# Design review: a minibinder for a heavy-metal-associated domain-containing protein

The target is a heavy-metal-associated domain-containing protein, possibly a single domain of it.

Target sequence: MTTLDIKFRYATQPSEAVLLALSGAREVYGIRRINFDREKQTVLVEYDATRLTGAVVANLLRRSGLDIVEELSLIPPPPTPAPAAPAA

Starting binder sequence: SERAIRQLLLEIITKKLHKYRKKLYSKAGVRAMLRDAKREIITELKRYGALEYRDLAKMLMKKVLYDFREDFPESIIKSALSMVDEVDFYNDHQ

Modelled complex:
């Protein structure tokens, strides 16, 4: 099984209704874990990448009422390359 | 870090398998997917200064193909695994 993590930032703390809907999202085939960091207003989803894509995961969260404002890269930004690398 | 590069490579490879899933019933479709995946992998490894991970990328391509084995005919998966061995990450002729 190939599992991936995806992280999103959300603008609005979820209401109780949204949290209930998100418990349903946890039951979707291929969703393995949904973890919230309330201080940073981020959600981390571990999912089966043979079954789901990050776009589908984002849609599941939005359908539950979560106000996703961006996807966060889990990969650190690339090191600053030598000046010959930038395309600018 | 290797963990970050592994995540990047897995994201690229799984994205390509999903993109090409309707074409992965012929050798031509497999070849197209592998060519597209190699191109993006090399581009991203160069951007991260991480070309030392080219052998890891080939290994992960095999791993992900195997994990998709139930979605495609066994003969296609066997062909694809063999074709991954033929992917040359060290030649810049693209």
């Amino acid at each position: 099984m190939t599992t991936l993590d995806i992280k999103f930032r959300y603008a609005t703390q979820p209401s109780e209704a949204v949290l209930l809907a998100l418990s349903g999202a946890r039951e979707v085939y291929g969703i393995r874990r949904i973890n919230f960091d309330r201080e940073k207003q981020t959600v981390l989803v571990e999912y089966d990448a043979t079954r789901l894509t990050g776009a589908v995961v984002a849609n599941l969260l939005r359908r539950s009422g979560l106000d996703i404002v961006e996807e966060l890269s889990l990969i650190p930004p690339p090191p600053t390359p030598a000046p010959a690398a930038p395309a600018a | 870090s290797e963990r970050a590069i592994r995540q990047l490579l897995l994201e690229i490879i799984t994205k390509k398998l999903h993109k090409y899933r309707k074409k992965l019933y012929s050798k031509a479709g497999v070849r197209a997917m592998l060519r597209d995946a190699k191109r993006e992998i090399i581009t991203e490894l160069k951007r991260y200064g991480a070309l030392e991970y080219r052998d890891l990328a080939k290994m992960l391509m095999k791993k992900v193909l195997y994990d998709f084995r139930e979605d495609f005919p066994e003969s296609i998966i066997k062909s694809a695994l063999s074709m991954v061995d033929e992917v040359d990450f060290y030649n810049d002729h693209q």

Every structure and binding outcome here is computed, and none has been measured.

## 1. Glu70 to Lys, Phe72 to Glu

For this variant, the predicted interface binds better than the starting design's. Neither of these binder loop positions has a steady target contact beforehand, and Glu72 gains none. Lys70 ends up near the target's Arg51, a pairing of like charges that would normally repel. The binder's Leu17 newly rests against target Thr50, which may help, but the contacts at the edited positions do not explain the gain. The variant becomes the working design.

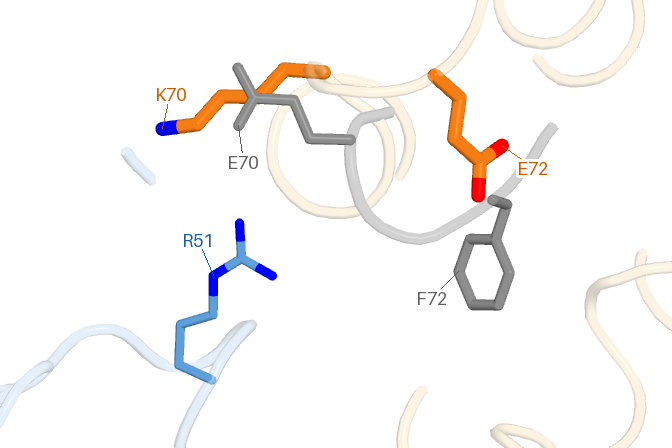
Glu70 to Lys and Phe72 to Glu near target Arg51, with old side chains in gray, new ones in orange and target residues in blue. Here and below, any dashes link polar atoms that lie close in one sampled model; the text follows the consensus of the predictions, so the two can differ.

## 2. Arg47 to Ile, Tyr48 to Phe

These helix 2 edits seem to diminish predicted affinity. Ile47 lies against target Pro78, as arginine does. Phe48 keeps the tyrosine's contacts with target Ile75 and Pro78, but loses Pro77 and the hydrogen bond to the Pro76 backbone. The missing hydroxyl is the likelier cause, though it is not tested alone. Neither edit is kept.

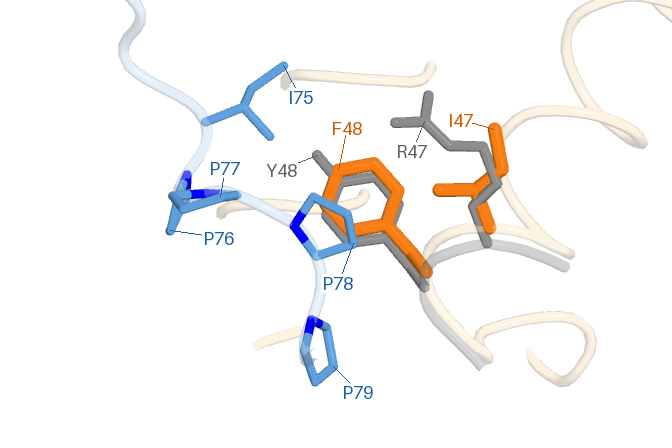
Arg47 to Ile and Tyr48 to Phe beside target Ile75 through Pro79.

## 3. Leu10 to Pro, Tyr48 to Glu

Given these edits, the variant is expected to fall far short of the working design in binding the target. The model cannot place it with confidence. Proline could disrupt helix 1 where Leu10 meets target Leu4, and glutamate replaces a ring suited to the target's proline-rich stretch with a charge. Either might be enough, and both are dropped.

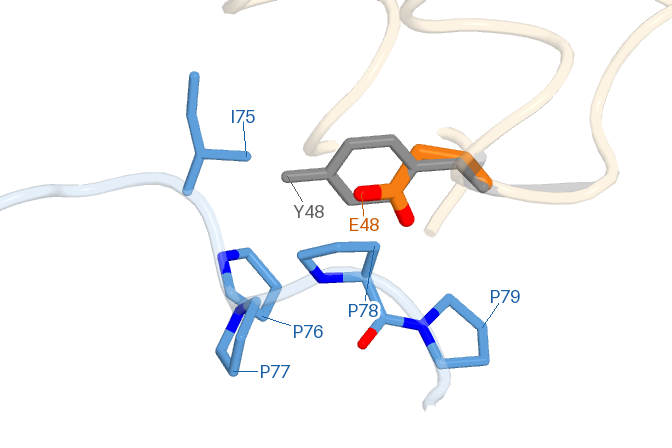
Tyr48 to Glu, overlaid on the earlier design's pose, with target Ile75 through Pro79.

## 4. Leu9 to Ile, Glu11 to Leu

The predicted effect of these helix 1 edits on affinity is beneficial. Position 9 has no steady target contact with either residue. Position 11 sits against target Leu4 in both designs, and a hydrocarbon side chain plausibly suits that neighbor better than a carboxylate does. The gain comes even though the binder's Gln7 stops packing against target Ile75. Both edits enter the working design.

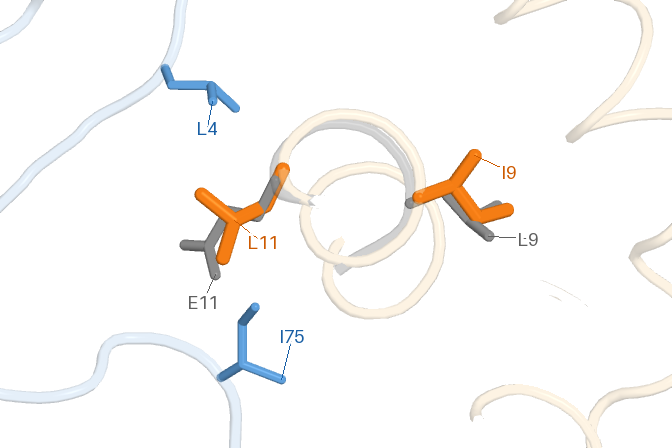
Leu9 to Ile and Glu11 to Leu, with target Leu4 and Ile75.

## 5. His18 to Arg, Tyr48 to Lys

Per the model, this pair probably impairs recognition of the target severely. No reliable binding arrangement emerges. In the working design, His18 on helix 1 hydrogen-bonds to the backbone of target Ala49 and Leu52 and lies against Arg51 and Thr53. Arginine may be too long for that niche and brings positive charge toward Arg51, while Lys48 gives up the tyrosine ring. The working design stands.

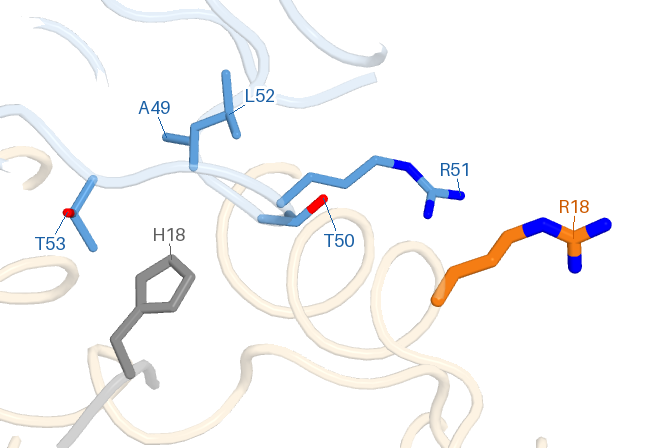
His18 to Arg, overlaid on the earlier design's pose, with target Ala49 through Thr53.

## 6. Ala4 to Ser, Gln7 to Asn, Arg47 to Pro, Asp67 to Leu

In the prediction, this set seems to hurt binding badly. The binder's placement becomes uncertain. Its Ala4 and Gln7 only graze the target beforehand, so suspicion falls on the other two edits. Pro47 could distort helix 2, and Leu67 on helix 3 cannot reproduce the aspartate's hydrogen bonds to target Met1 and Thr2. All four are discarded.

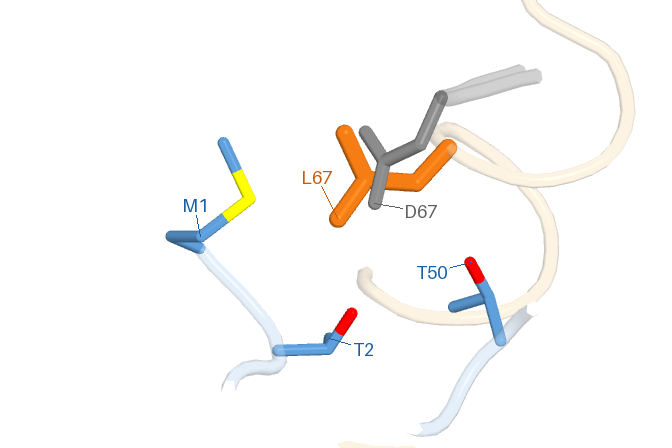
Asp67 to Leu, with target Met1, Thr2 and Thr50.

## 7. Arg3 to Lys, Leu11 to Pro

For this variant, the modelled interface binds far worse. The binder's Lys3 loses only the arginine's faint contact with target Asp5. Pro11 still touches target Leu4, but proline lacks the backbone NH that a helix relies on, so strain in helix 1 is a reasonable explanation. Neither edit carries forward.

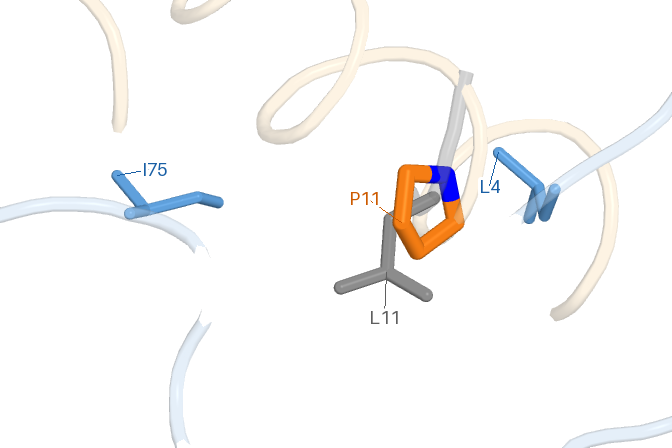
Leu11 to Pro, with target Leu4 and Ile75.

## 8. Arg3 to Ile, Leu10 to Val, Tyr48 to Arg, Lys63 to Arg

These edits seem to diminish predicted affinity sharply. The binder's Arg48 preserves the hydrogen bond to target Pro76 and the contact with Pro78, but loses Ile75 and Pro77, suggesting that a donor cannot stand in for the ring. Arg63 on helix 3 gives up the lysine's hydrogen bond to the target's Met1 backbone. Val10 still reaches target Leu4, while Ile3 has no steady partner.

New contacts from binder Val64 to target Thr2, and from binder Asp71 to target Arg51, do not compensate. The set is rejected.

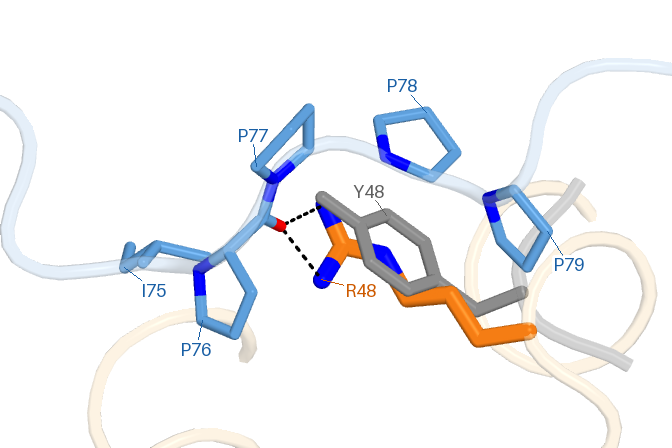
Tyr48 to Arg, with target Ile75 through Pro79.

## 9. Tyr48 to Leu, Asp67 to Phe

Given this pair, the variant is expected to bind far more weakly than the working design. It has no dependable docked position. Both replacements are nonpolar, so neither can supply the side-chain hydrogen bonds that reach target Pro76 on one side and Met1 and Thr2 on the other. Added hydrophobicity appears to be a poor substitute, and the edits are dropped.

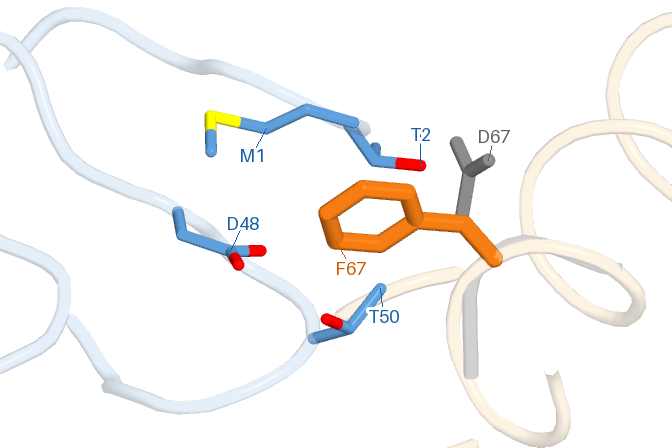
Asp67 to Phe, overlaid on the earlier design's pose, with target Met1, Thr2, Asp48 and Thr50.

## 10. His18 to Tyr, Asp71 to Tyr

The expected effect on affinity is strongly detrimental. Tyr18 hydrogen-bonds to the backbone of target Ala49 and Thr50 rather than Ala49 and Leu52, keeping Thr53 but losing Arg51. In the binder's loop, Tyr71 packs against target Thr50 and hydrogen-bonds to Arg51, which the aspartate only brushes. Binder Leu17 loses target Thr50. The larger rings may crowd this target loop despite their new contacts, and neither is kept.

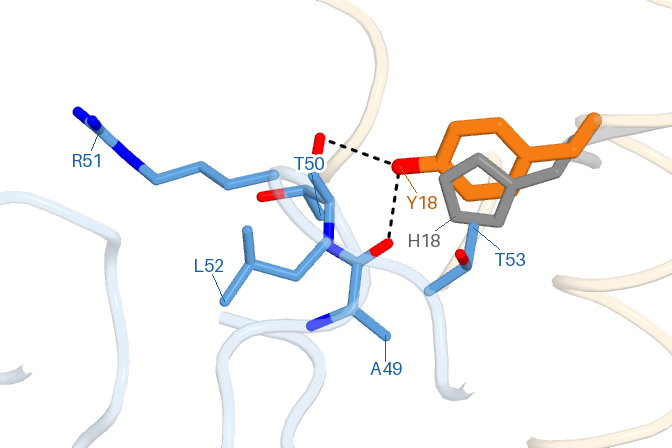
His18 to Tyr, with target Ala49 through Thr53.

## 11. Leu10 to Tyr, Thr14 to Ile

Per the model, these helix 1 edits probably weaken recognition of the target greatly. Tyr10 reaches target Thr2 as well as Leu4, and Ile14 contacts Leu4 instead of Ala49. The binder's Arg3 and Gln7 gain contacts with target Asp5. Further along, however, Leu17 loses target Thr50, and His18 loses Arg51 and its hydrogen bond to Ala49. The added bulk may shift the helix away from that loop. The working design is unchanged.

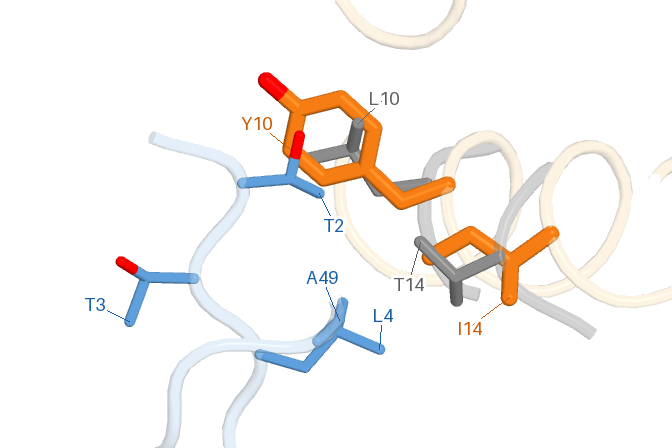
Leu10 to Tyr and Thr14 to Ile, with target Thr2, Thr3, Leu4 and Ala49.

## 12. Leu11 to Ile, Leu17 to Gln

This pair seems to hurt predicted binding considerably. The model finds no convincing placement. Isoleucine branches closer to the backbone and may fit target Leu4 less well, while glutamine makes the contact with target Thr50 more polar. Their effects cannot be separated, and both leucines stay.

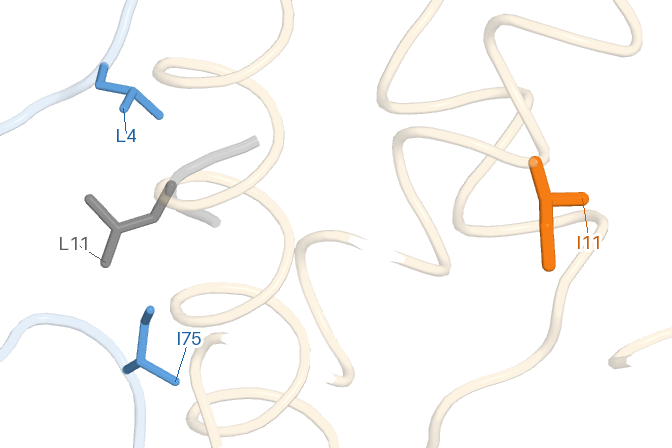
Leu11 to Ile, overlaid on the earlier design's pose, with target Leu4 and Ile75.

## 13. His18 to Phe, Arg47 to Val

For this variant, the computed interface binds far worse. Phe18 retains target Thr53 but loses Arg51 and both backbone hydrogen bonds. Val47 still meets target Pro78, and binder Arg3 gains a salt bridge to target Asp5. Alongside the arginine and tyrosine variants, this suggests that position 18 needs histidine's compact shape and polar ring together. The edits are not retained.

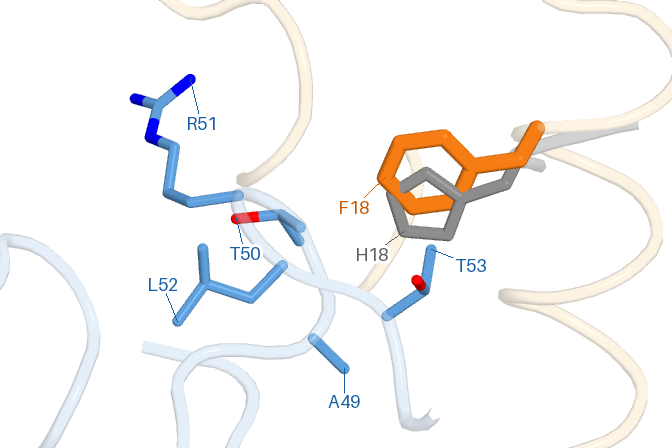
His18 to Phe, with target Ala49 through Thr53.

## 14. Arg21 to Glu, Lys70 to Glu

These edits seem to diminish predicted affinity. Glu21 on helix 1 loses the arginine's hydrogen bond to the target's Thr50 backbone. Restoring Glu70 removes the like-charge pairing with target Arg51 but forms no steady contact, and binder Val64 picks up target Thr2. The lost bond or the double charge reversal could be responsible. Both edits are set aside.

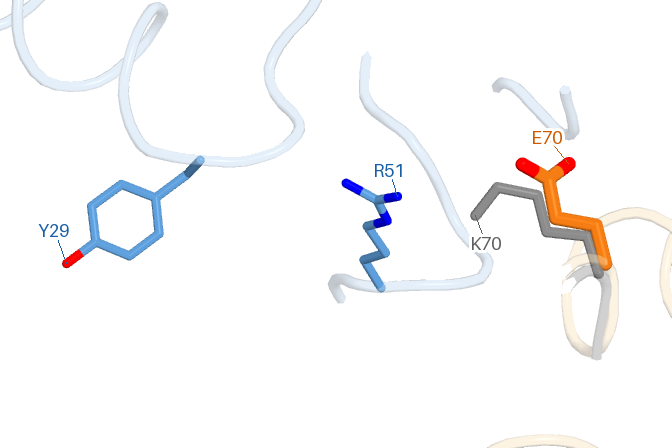
Lys70 to Glu, with target Tyr29 and Arg51.

## 15. Ala4 to Ile, Arg21 to Gln, Tyr25 to Lys, Val84 to Ala

Given these edits, the variant is expected to surpass the working design in binding the target. On helix 1, Ile4 packs against target Pro76, which alanine only grazes, and this nonpolar contact is the most visible candidate for the gain. Gln21 loses the hydrogen bond to target Thr50, so that bond appears dispensable and is a doubtful explanation for variant 14. Loop position 25 and helix 4 position 84 have no steady target contact before or after. All four edits join the working design.

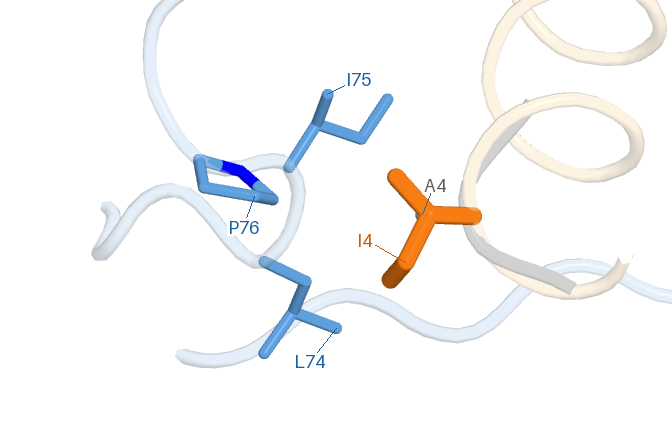
Ala4 to Ile, with target Leu74, Ile75 and Pro76.

## 16. Leu10 to Phe, Phe68 to Gly

The modelled effect on affinity is heavily detrimental. No trustworthy arrangement of the complex results. Gly68 removes the ring that rests on target Thr50 and may loosen helix 3. Phe10 adds bulk beside target Leu4, as tyrosine does in variant 11. Neither edit is adopted.

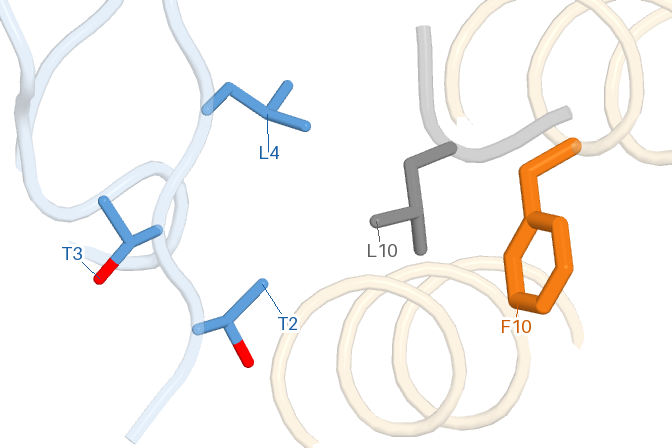
Leu10 to Phe, with target Thr2, Thr3 and Leu4.

## 17. Lys63 to Ser, Asp67 to Leu

Per the model, these helix 3 edits probably impair recognition of the target severely. Ser63 loses the hydrogen bond to the target's Met1 backbone. Leu67 still touches Met1 but forms none of the aspartate's hydrogen bonds to Met1 and Thr2. Binder Leu17 also loses target Thr50, and His18 its bond to Leu52, suggesting that the polar hold on the target's N-terminus steadies the wider interface. Both edits are dropped.

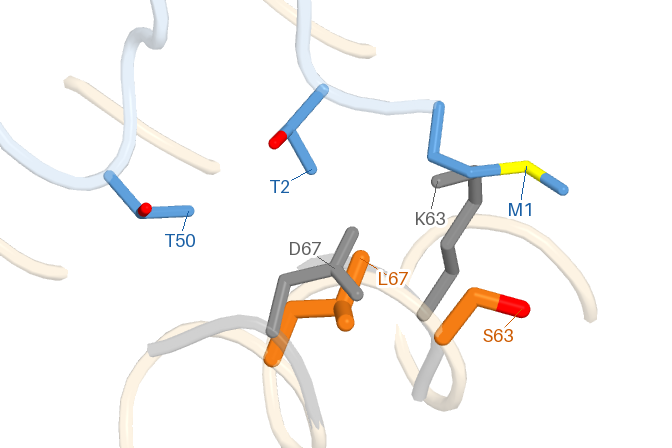
Lys63 to Ser and Asp67 to Leu, with target Met1, Thr2 and Thr50.

## The final design and what the target wants

The best design is variant 15, which also carries the edits of variants 1 and 4. It is predicted to bind far better than the starting design, with a confidently modelled interface.

Final binder sequence: SERIIRQLILLIITKKLHKYQKKLKSKAGVRAMLRDAKREIITELKRYGALEYRDLAKMLMKKVLYDFRKDEPESIIKSALSMADEVDFYNDHQ

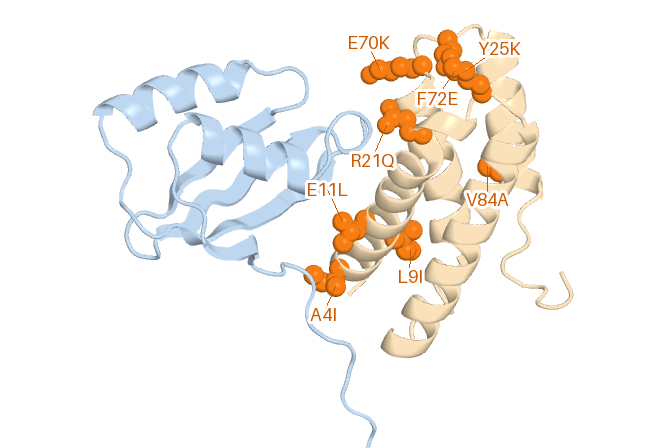
The final complex, with the target in pale blue, the binder in pale orange and side chains that differ from the start as orange spheres.

The predictions favor aliphatic side chains along binder helix 1: Leu10 and Leu11 against target Leu4, Leu8 and Leu11 against Ile75, and Ile4 against Pro76. On helix 2 they favor Tyr48, whose ring covers target Ile75, Pro77 and Pro78 while its hydroxyl can bond to the Pro76 backbone. Arg47 lies alongside on Pro78.

Exposed target backbone appears to want well-fitted polar partners: His18 for Ala49 and Leu52, Lys63 for Met1, and Asp67 for Met1 and Thr2. Around the target's central loop, binder Thr14 rests on Ala49, Leu17 and Phe68 rest on Thr50, and Asp71 forms a salt bridge with Arg51.

The predictions disfavor proline in the contacting helices, larger rings at binder positions 10 and 18, nonpolar replacements for Asp67, and every tested substitute for Tyr48. Extra contacts do not appear to repay the loss of these anchors. Every variant combines several edits, so each preference remains an inference.